# Designing a nanobody against a spore coat protein

The target is a spore coat protein from Alicyclobacillaceae, possibly one domain of it: MLEGCTMTPSEGHDVSIRGRKNIEVTGVSSVESFDVNQFSLITSGGPLAIRGTNLHMKHLDLEEGVVVIEGTLSSLDYTVDGKNSKKSLAKRLLR

The starting nanobody, numbered sequentially along its chain, is: DVQLQASGGGSVQAGGSLRLSCVASQNILDFQVMGWYRQVPGSQRERVALILKGNTDYAGSVEGRFTISRDNAKNSIYLQMNNLKPEDSAVYYCRADGKKSYWGQGTQVTVSS

This is the structural model for those sequences.
């Protein structure tokens, strides 16, 4: 059977959302920033912003590339190439 | 290999304070996240406090009483624990997360009423 029918890729990126309150993210290579309203992650699927309220990092394992966030999810936003790079850099410089 | 050496545990009465230290064998700027976890016998380790640059995350049960900090020059992170309560009694572990993740040996904190 061809590789397209096998199990999930070993470096796959997934987001699992349970009840809008538990967010498990795989394929995470780094955590750029976090607070109670936003997590900014670099994933194999691209940069990802997770927004919400009362967000906390329930579990972190960057060796396995897993981040589990607990809180109330409002939105998930994958940043596109080029458009958000200047904004992200400017935000870091202004902090 | 990275070694994390936790210290500063001990016995105190409720309302007291302790400061835990965790010294890394390599430059802590090589890690993305560092933090403190605690464990009572028969339970899983629970997150107490995490630090990433200037961002911190605390367990609700310790917010306002515990403060995590880092000193890059000493390759160390600290946990200042104020207004300690008997339920804070546990073995405290430091952890560093980067390309690989490492645990320190625990340091016992015992709070008597």
């Amino acid at each position: 059977m061809l590789e397209g029918c096998t199990m999930t890729p070993s470096e796959g990126h997934d987001v699992s959302i349970r009840g809008r309150k538990n967010i498990e993210v795989t394929g995470v290579s780094s955590v750029e920033s976090f607070d109670v309203n936003q997590f900014s992650l670099i994933t194999s699927g691209g940069p990802l912003a997770i927004r919400g309220t009362n967000l906390h990092m329930k579990h972190l394992d960057l060796e396995e590339g897993v981040v589990v966030i607990e809180g109330t999810l409002s939105s998930l936003d994958y940043t596109v190439d080029g458009k958000n790079s200047k904004k992200s850099l400017a935000k870091r410089l202004l902090r | 290999d990275v070694q994390l050496q936790a210290s500063g545990g001990g016995s105190v009465q409720a309302g007291g304070s302790l400061r835990l230290s965790c010294v890394a064998s390599q430059n802590i700027l090589d890690f993305q996240v560092m933090g403190w976890y605690r464990q009572v016998p028969g339970s899983q380790r629970e997150r107490v406090a995490l630090i990433l640059k200037g961002n911190t995350d605390y367990a609700g049960s310790v917010e306002g009483r515990f403060t995590i900090s880092r000193d890059n020059a000493k390759n160390s992170i600290y946990l200042q624990m104020n207004n300690l309560k008997p339920e804070d009694s546990a073995v405290y572990y430091c952890r560093a997360d980067g390309k690989k993740s490492y645990w320190g040996q625990g340091t016992q904190v015992t709070v008597s009423s």

All structures and outcomes here are computed predictions, untested by experiment.

## CDR2 and CDR3 at the target's strands

What happens with N to L at position 55, D to H at position 97 and G to N at position 98?

Prediction: The modelled interaction gets weaker, so the starting design remains the reference, the best design so far. There, binder N55 in CDR2 hydrogen-bonds to the backbone of target F34, which leucine's side chain cannot do. In CDR3, binder D97 rests against target L60 and L62. The candidate cannot be placed reliably, and no single substitution can be blamed.

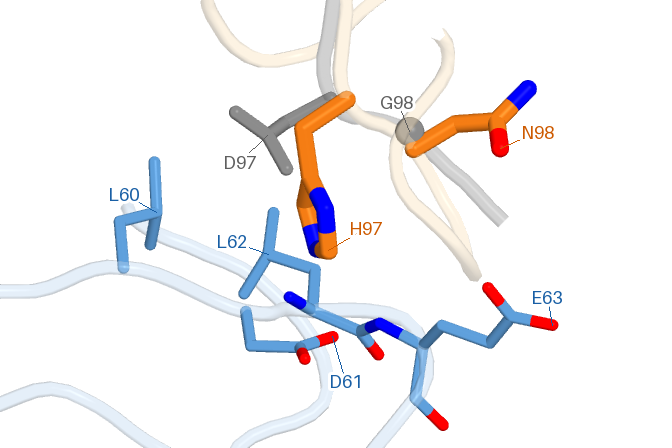
D to H at position 97 and G to N at position 98 are overlaid on the reference pose, with old side chains gray, new ones orange and target L60 to E63 blue. Dashes in these pictures mark polar contacts in a single prediction; the description keeps to bonds found in a majority of the models.

What about G to V at position 98 alone?

Prediction: Predicted binding is weaker. Binder G98 only grazes target L62 and E63, and the candidate's placement is uncertain. The loop may need glycine's small size or backbone flexibility.

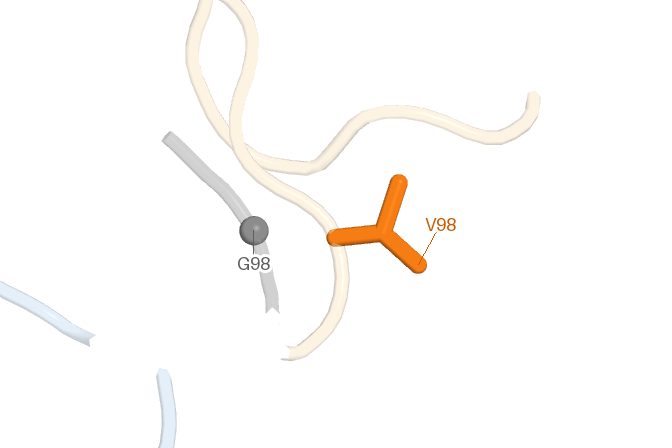
G to V at position 98 is shown, with no target residue near enough to draw.

How does N to L at position 55 fare alongside S to Y at position 101?

Prediction: The pair is predicted to be damaging. Leucine again cannot bond to the target F34 backbone, while tyrosine adds bulk where binder S101 skims target D61 to E63. Without a dependable structure, either could be responsible.

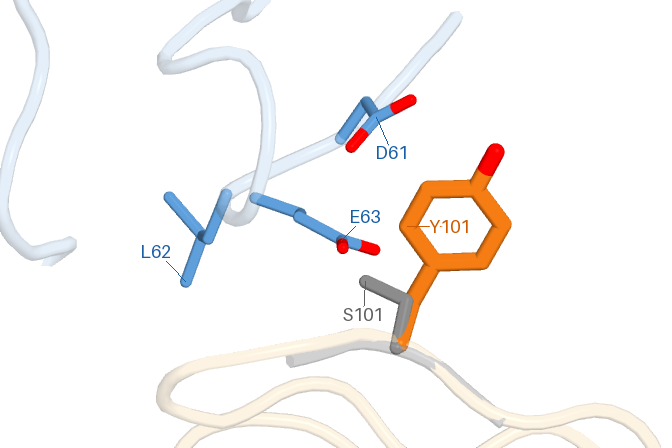
S to Y at position 101 is overlaid on the reference pose beside target D61, L62 and E63.

What does D to Q at position 97 do?

Prediction: Predicted affinity is higher, and this candidate becomes the reference. Binder Q97 keeps aspartate's contact with target L60 and adds hydrogen bonds to the backbone of target L60 and L62. Its longer, neutral side chain can donate hydrogen bonds as well as accept them, which probably suits this exposed backbone.

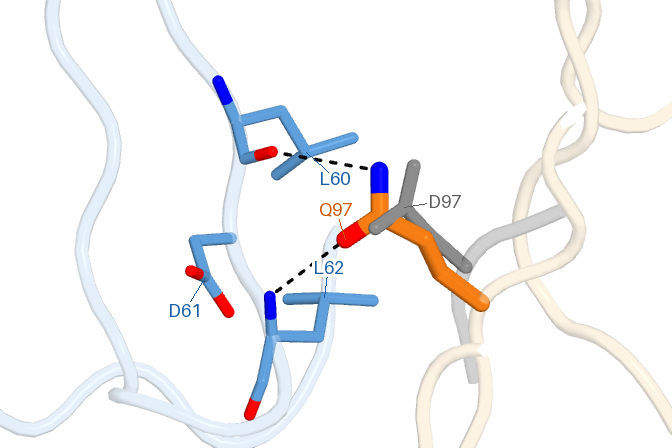
D to Q at position 97 appears with target L60, D61 and L62.

In CDR2, what follows from L to T at position 52?

Prediction: Predicted binding is weaker. Binder L52 nestles against hydrophobic target V31 and F34. Threonine is shorter and more polar, so it plausibly covers them less well, though its contacts are unresolved.

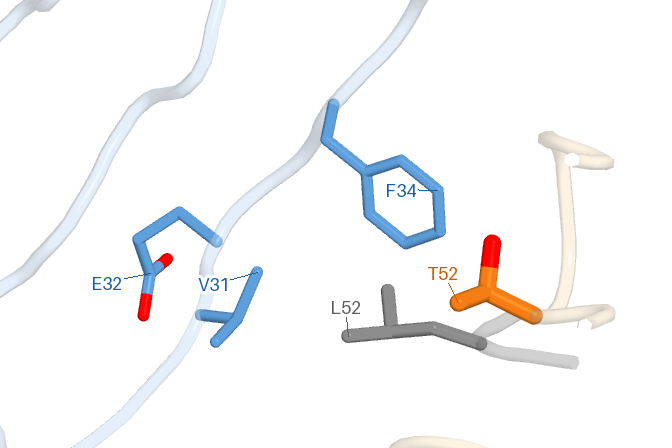
L to T at position 52 appears with target V31, E32 and F34.

What if L to V at position 52 joins T to N at position 56 and R to Y at position 95?

Prediction: The modelled interaction gets much weaker, with no trustworthy arrangement. Valine shortens the side chain facing target V31 and F34, while binder T56 had little contact to lose. Binder R95 bonds to the target L60 backbone and forms a salt bridge with target D61, a charge pairing tyrosine cannot supply. These effects cannot be separated.

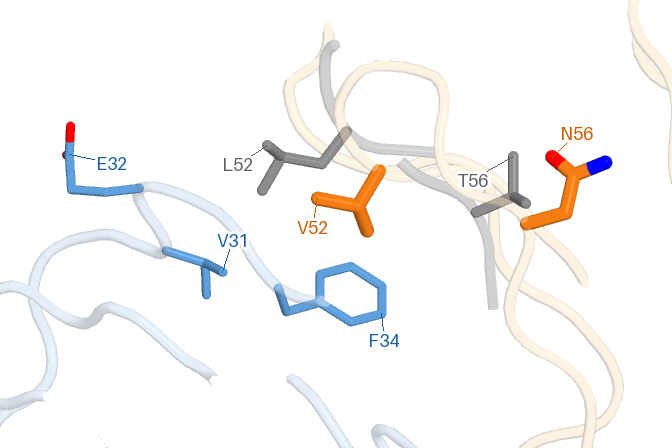
L to V at position 52 and T to N at position 56 appear with target V31, E32 and F34.

How does Q to P at position 97 fare?

Prediction: It is predicted to be severely damaging. Proline cannot reproduce glutamine's hydrogen bonds to target L60 and L62, and its ring may distort CDR3. No reliable structure is available to confirm this.

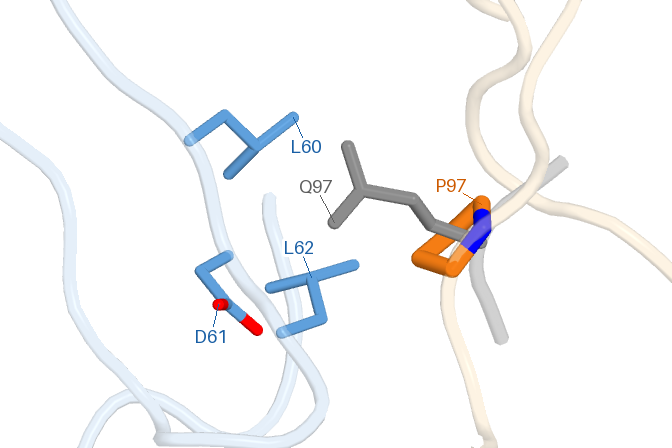
Q to P at position 97 is overlaid on the reference pose beside target L60, D61 and L62.

## The loops around target F34 and E63

What comes of F to L at position 31, Q to D at position 97 and K to H at position 99?

Prediction: Predicted binding is stronger, making this the reference. Binder position 31 in CDR1 has no stable contact before or after, and position 99 stays peripheral. The restored binder D97 bonds to the target L62 backbone but sits near the like charge of target D61.

Elsewhere, binder G98 gains a backbone-to-backbone hydrogen bond with target E63, binder V33 reaches target V31, and binder Q32 loses its contacts. The loops may have resettled, but no substitution earns individual credit.

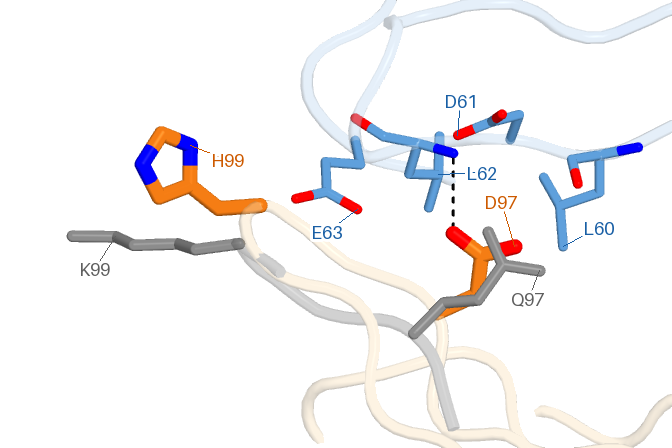
Q to D at position 97 and K to H at position 99 appear with target L60 to E63.

What about N to S at position 55 with T to K at position 56?

Prediction: Predicted affinity is much higher, and both substitutions enter the reference. Like asparagine, binder S55 lies against target S33 and F34 and bonds to the F34 backbone. Binder position 56 still only brushes that phenylalanine, which binder V33 now contacts too. These modest differences do not fully explain so large a gain.

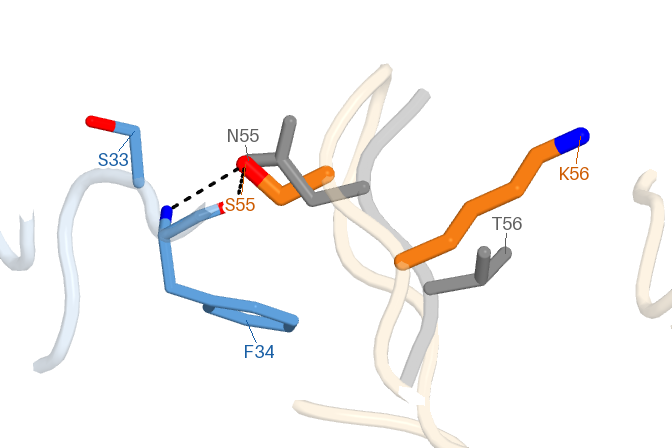
N to S at position 55 and T to K at position 56 appear with target S33 and F34.

What does G to T at position 98 do?

Prediction: Predicted binding is much weaker. The backbone bond to target E63 disappears and binder V33 leaves target F34, although binder Q32 regains its contacts. As with valine, a branched side chain may disfavor a loop shape that glycine allows.

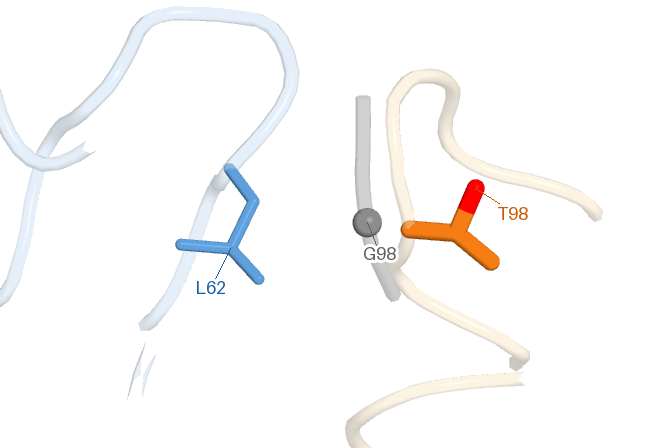
G to T at position 98 appears with target L62.

How do Q to G at position 32 and S to D at position 101 fare together?

Prediction: Predicted affinity is lower. Binder position 32 has no lasting contact either way. Binder S101 lies against target E63 and bonds to it through its own backbone, whereas aspartate hardly reaches it, perhaps through charge repulsion. The bond from binder G98 to target E63 also goes, and new contacts from binder Y58, R95 and D97 apparently do not compensate.

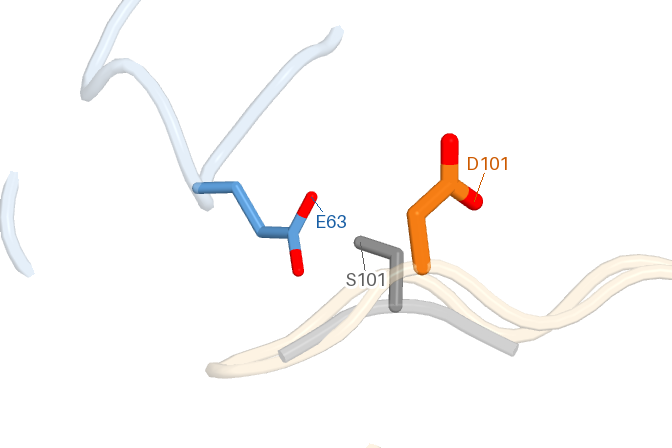
S to D at position 101 appears with target E63.

What follows from I to L at position 51?

Prediction: The modelled interaction gets far weaker, and no clear binding arrangement emerges. Binder I51 only skirts target F34, so contacts do not explain this. Isoleucine's shape may support CDR2 from within.

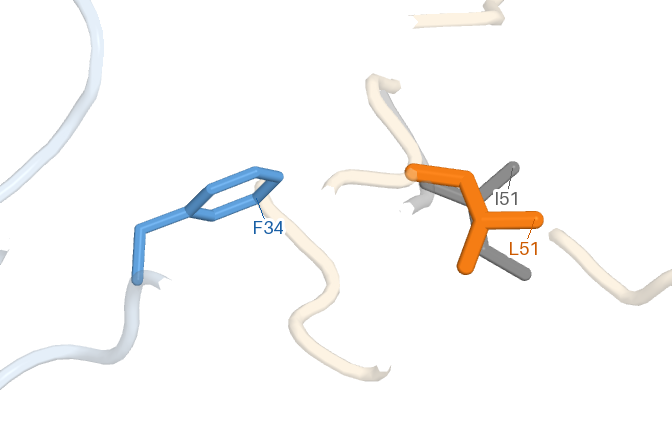
I to L at position 51 is overlaid on the reference pose beside target F34.

What happens with L to F at position 31, S to N at position 55 and H to K at position 99?

Prediction: These reversions are predicted to be highly damaging. Binder N55 keeps the target F34 backbone bond but lacks serine's contact with target S33, and binder G98 loses its bond to target E63. Binder positions 31 and 99 still make little or no contact. Only binder K56 now differs from the start, so it cannot sustain the gains alone.

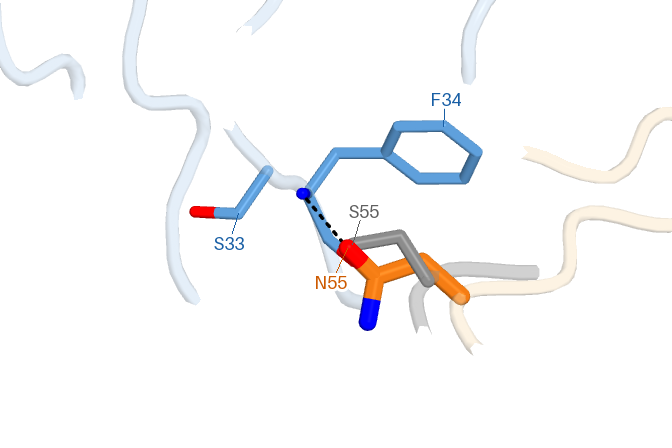
S to N at position 55 appears with target S33 and F34.

## The hydrophobic patch and its borders

What results from V to F at position 33, K to R at position 53 and S to D at position 101?

Prediction: Predicted affinity is far lower, and the candidate's placement is unclear. Binder V33 fits among target V31, F34 and L60, where phenylalanine may be too large. Binder K53 has no persistent contact, while aspartate again replaces the serine beside acidic target E63.

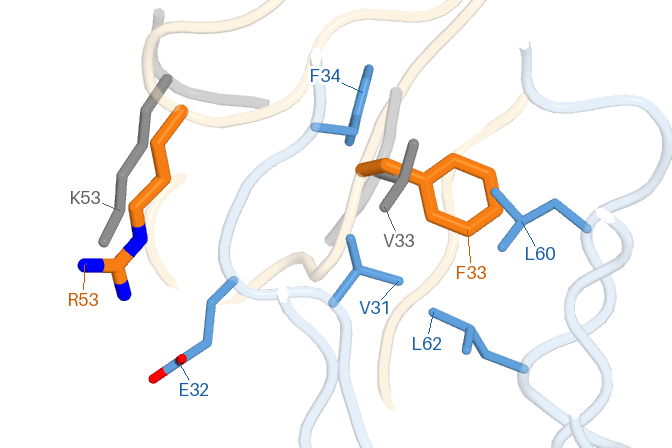
V to F at position 33 and K to R at position 53 are overlaid on the reference pose near target V31, F34 and L60.

What about Y to L at position 58 with G to V at position 98?

Prediction: The modelled interaction gets much weaker. Binder position 58 only grazes target H56 with either residue. Binder V98 lacks glycine's bond to target E63, and binder D97 loses its bond to target L62. This fits a need for glycine, though the substitution at position 58 may contribute.

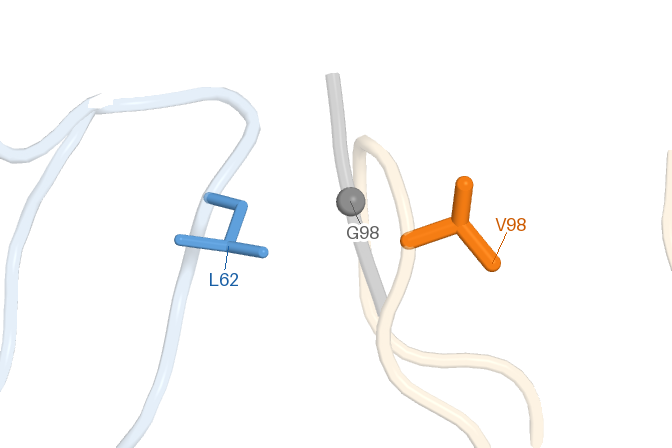
G to V at position 98 appears with target L62.

How do V to F at position 33 and K to R at position 53 fare by themselves?

Prediction: Predicted binding is far weaker even with binder S101 retained. Crowding against target V31, F34 and L60 is plausible, but the complex cannot be modelled dependably, and arginine's role is not isolated.

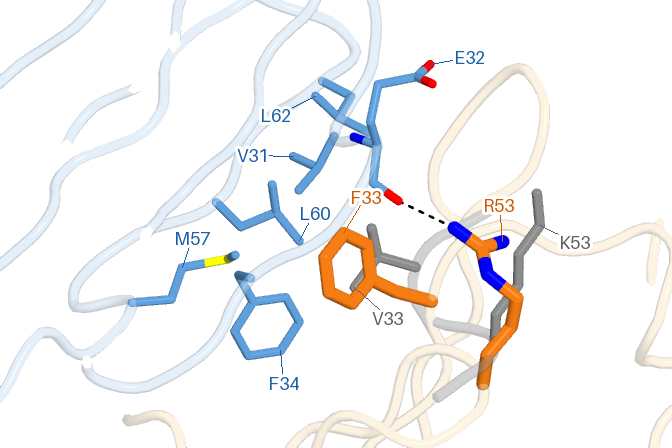
V to F at position 33 and K to R at position 53 appear with target V31, F34, M57 and L60.

## The whole interface

The best design overall is: DVQLQASGGGSVQAGGSLRLSCVASQNILDLQVMGWYRQVPGSQRERVALILKGSKDYAGSVEGRFTISRDNAKNSIYLQMNNLKPEDSAVYYCRADGHKSYWGQGTQVTVSS

It carries F to L at position 31, N to S at position 55, T to K at position 56 and K to H at position 99. Its predicted binding is much stronger than the starting design's, with moderate confidence in the modelled interface.

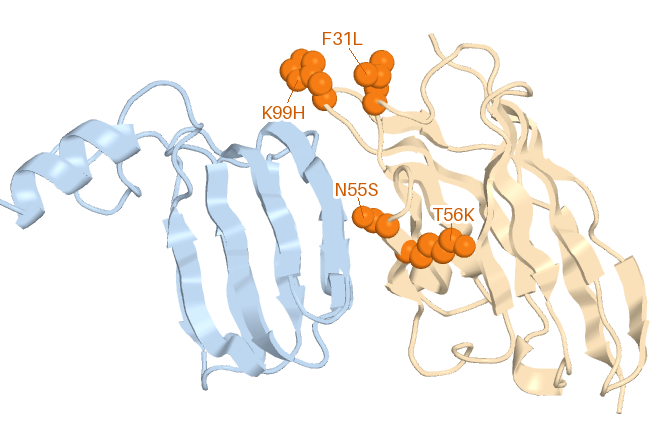
The final complex shows the target in pale blue, the binder in pale orange and side chains changed from the start as orange spheres.

The predictions favor aliphatic side chains, binder V33, L50 and L52, over the hydrophobic patch of target V31, F34, M57 and L60. Around it, they favor polar partners for the target's backbone: binder S55 for target F34, binder R47 and D57 for target M57, and binder D97 for target L62. Glutamine at position 97 is also favored in the starting background. Small binder residues, G98 and S101, hold target E63 through their own backbones.

The predictions argue against replacing binder G98 or I51, against threonine at position 52 and against proline at position 97. Less directly, since the evidence comes from combined substitutions, they disfavor an aromatic ring at binder position 33, leucine at position 55 and a negative charge at position 101.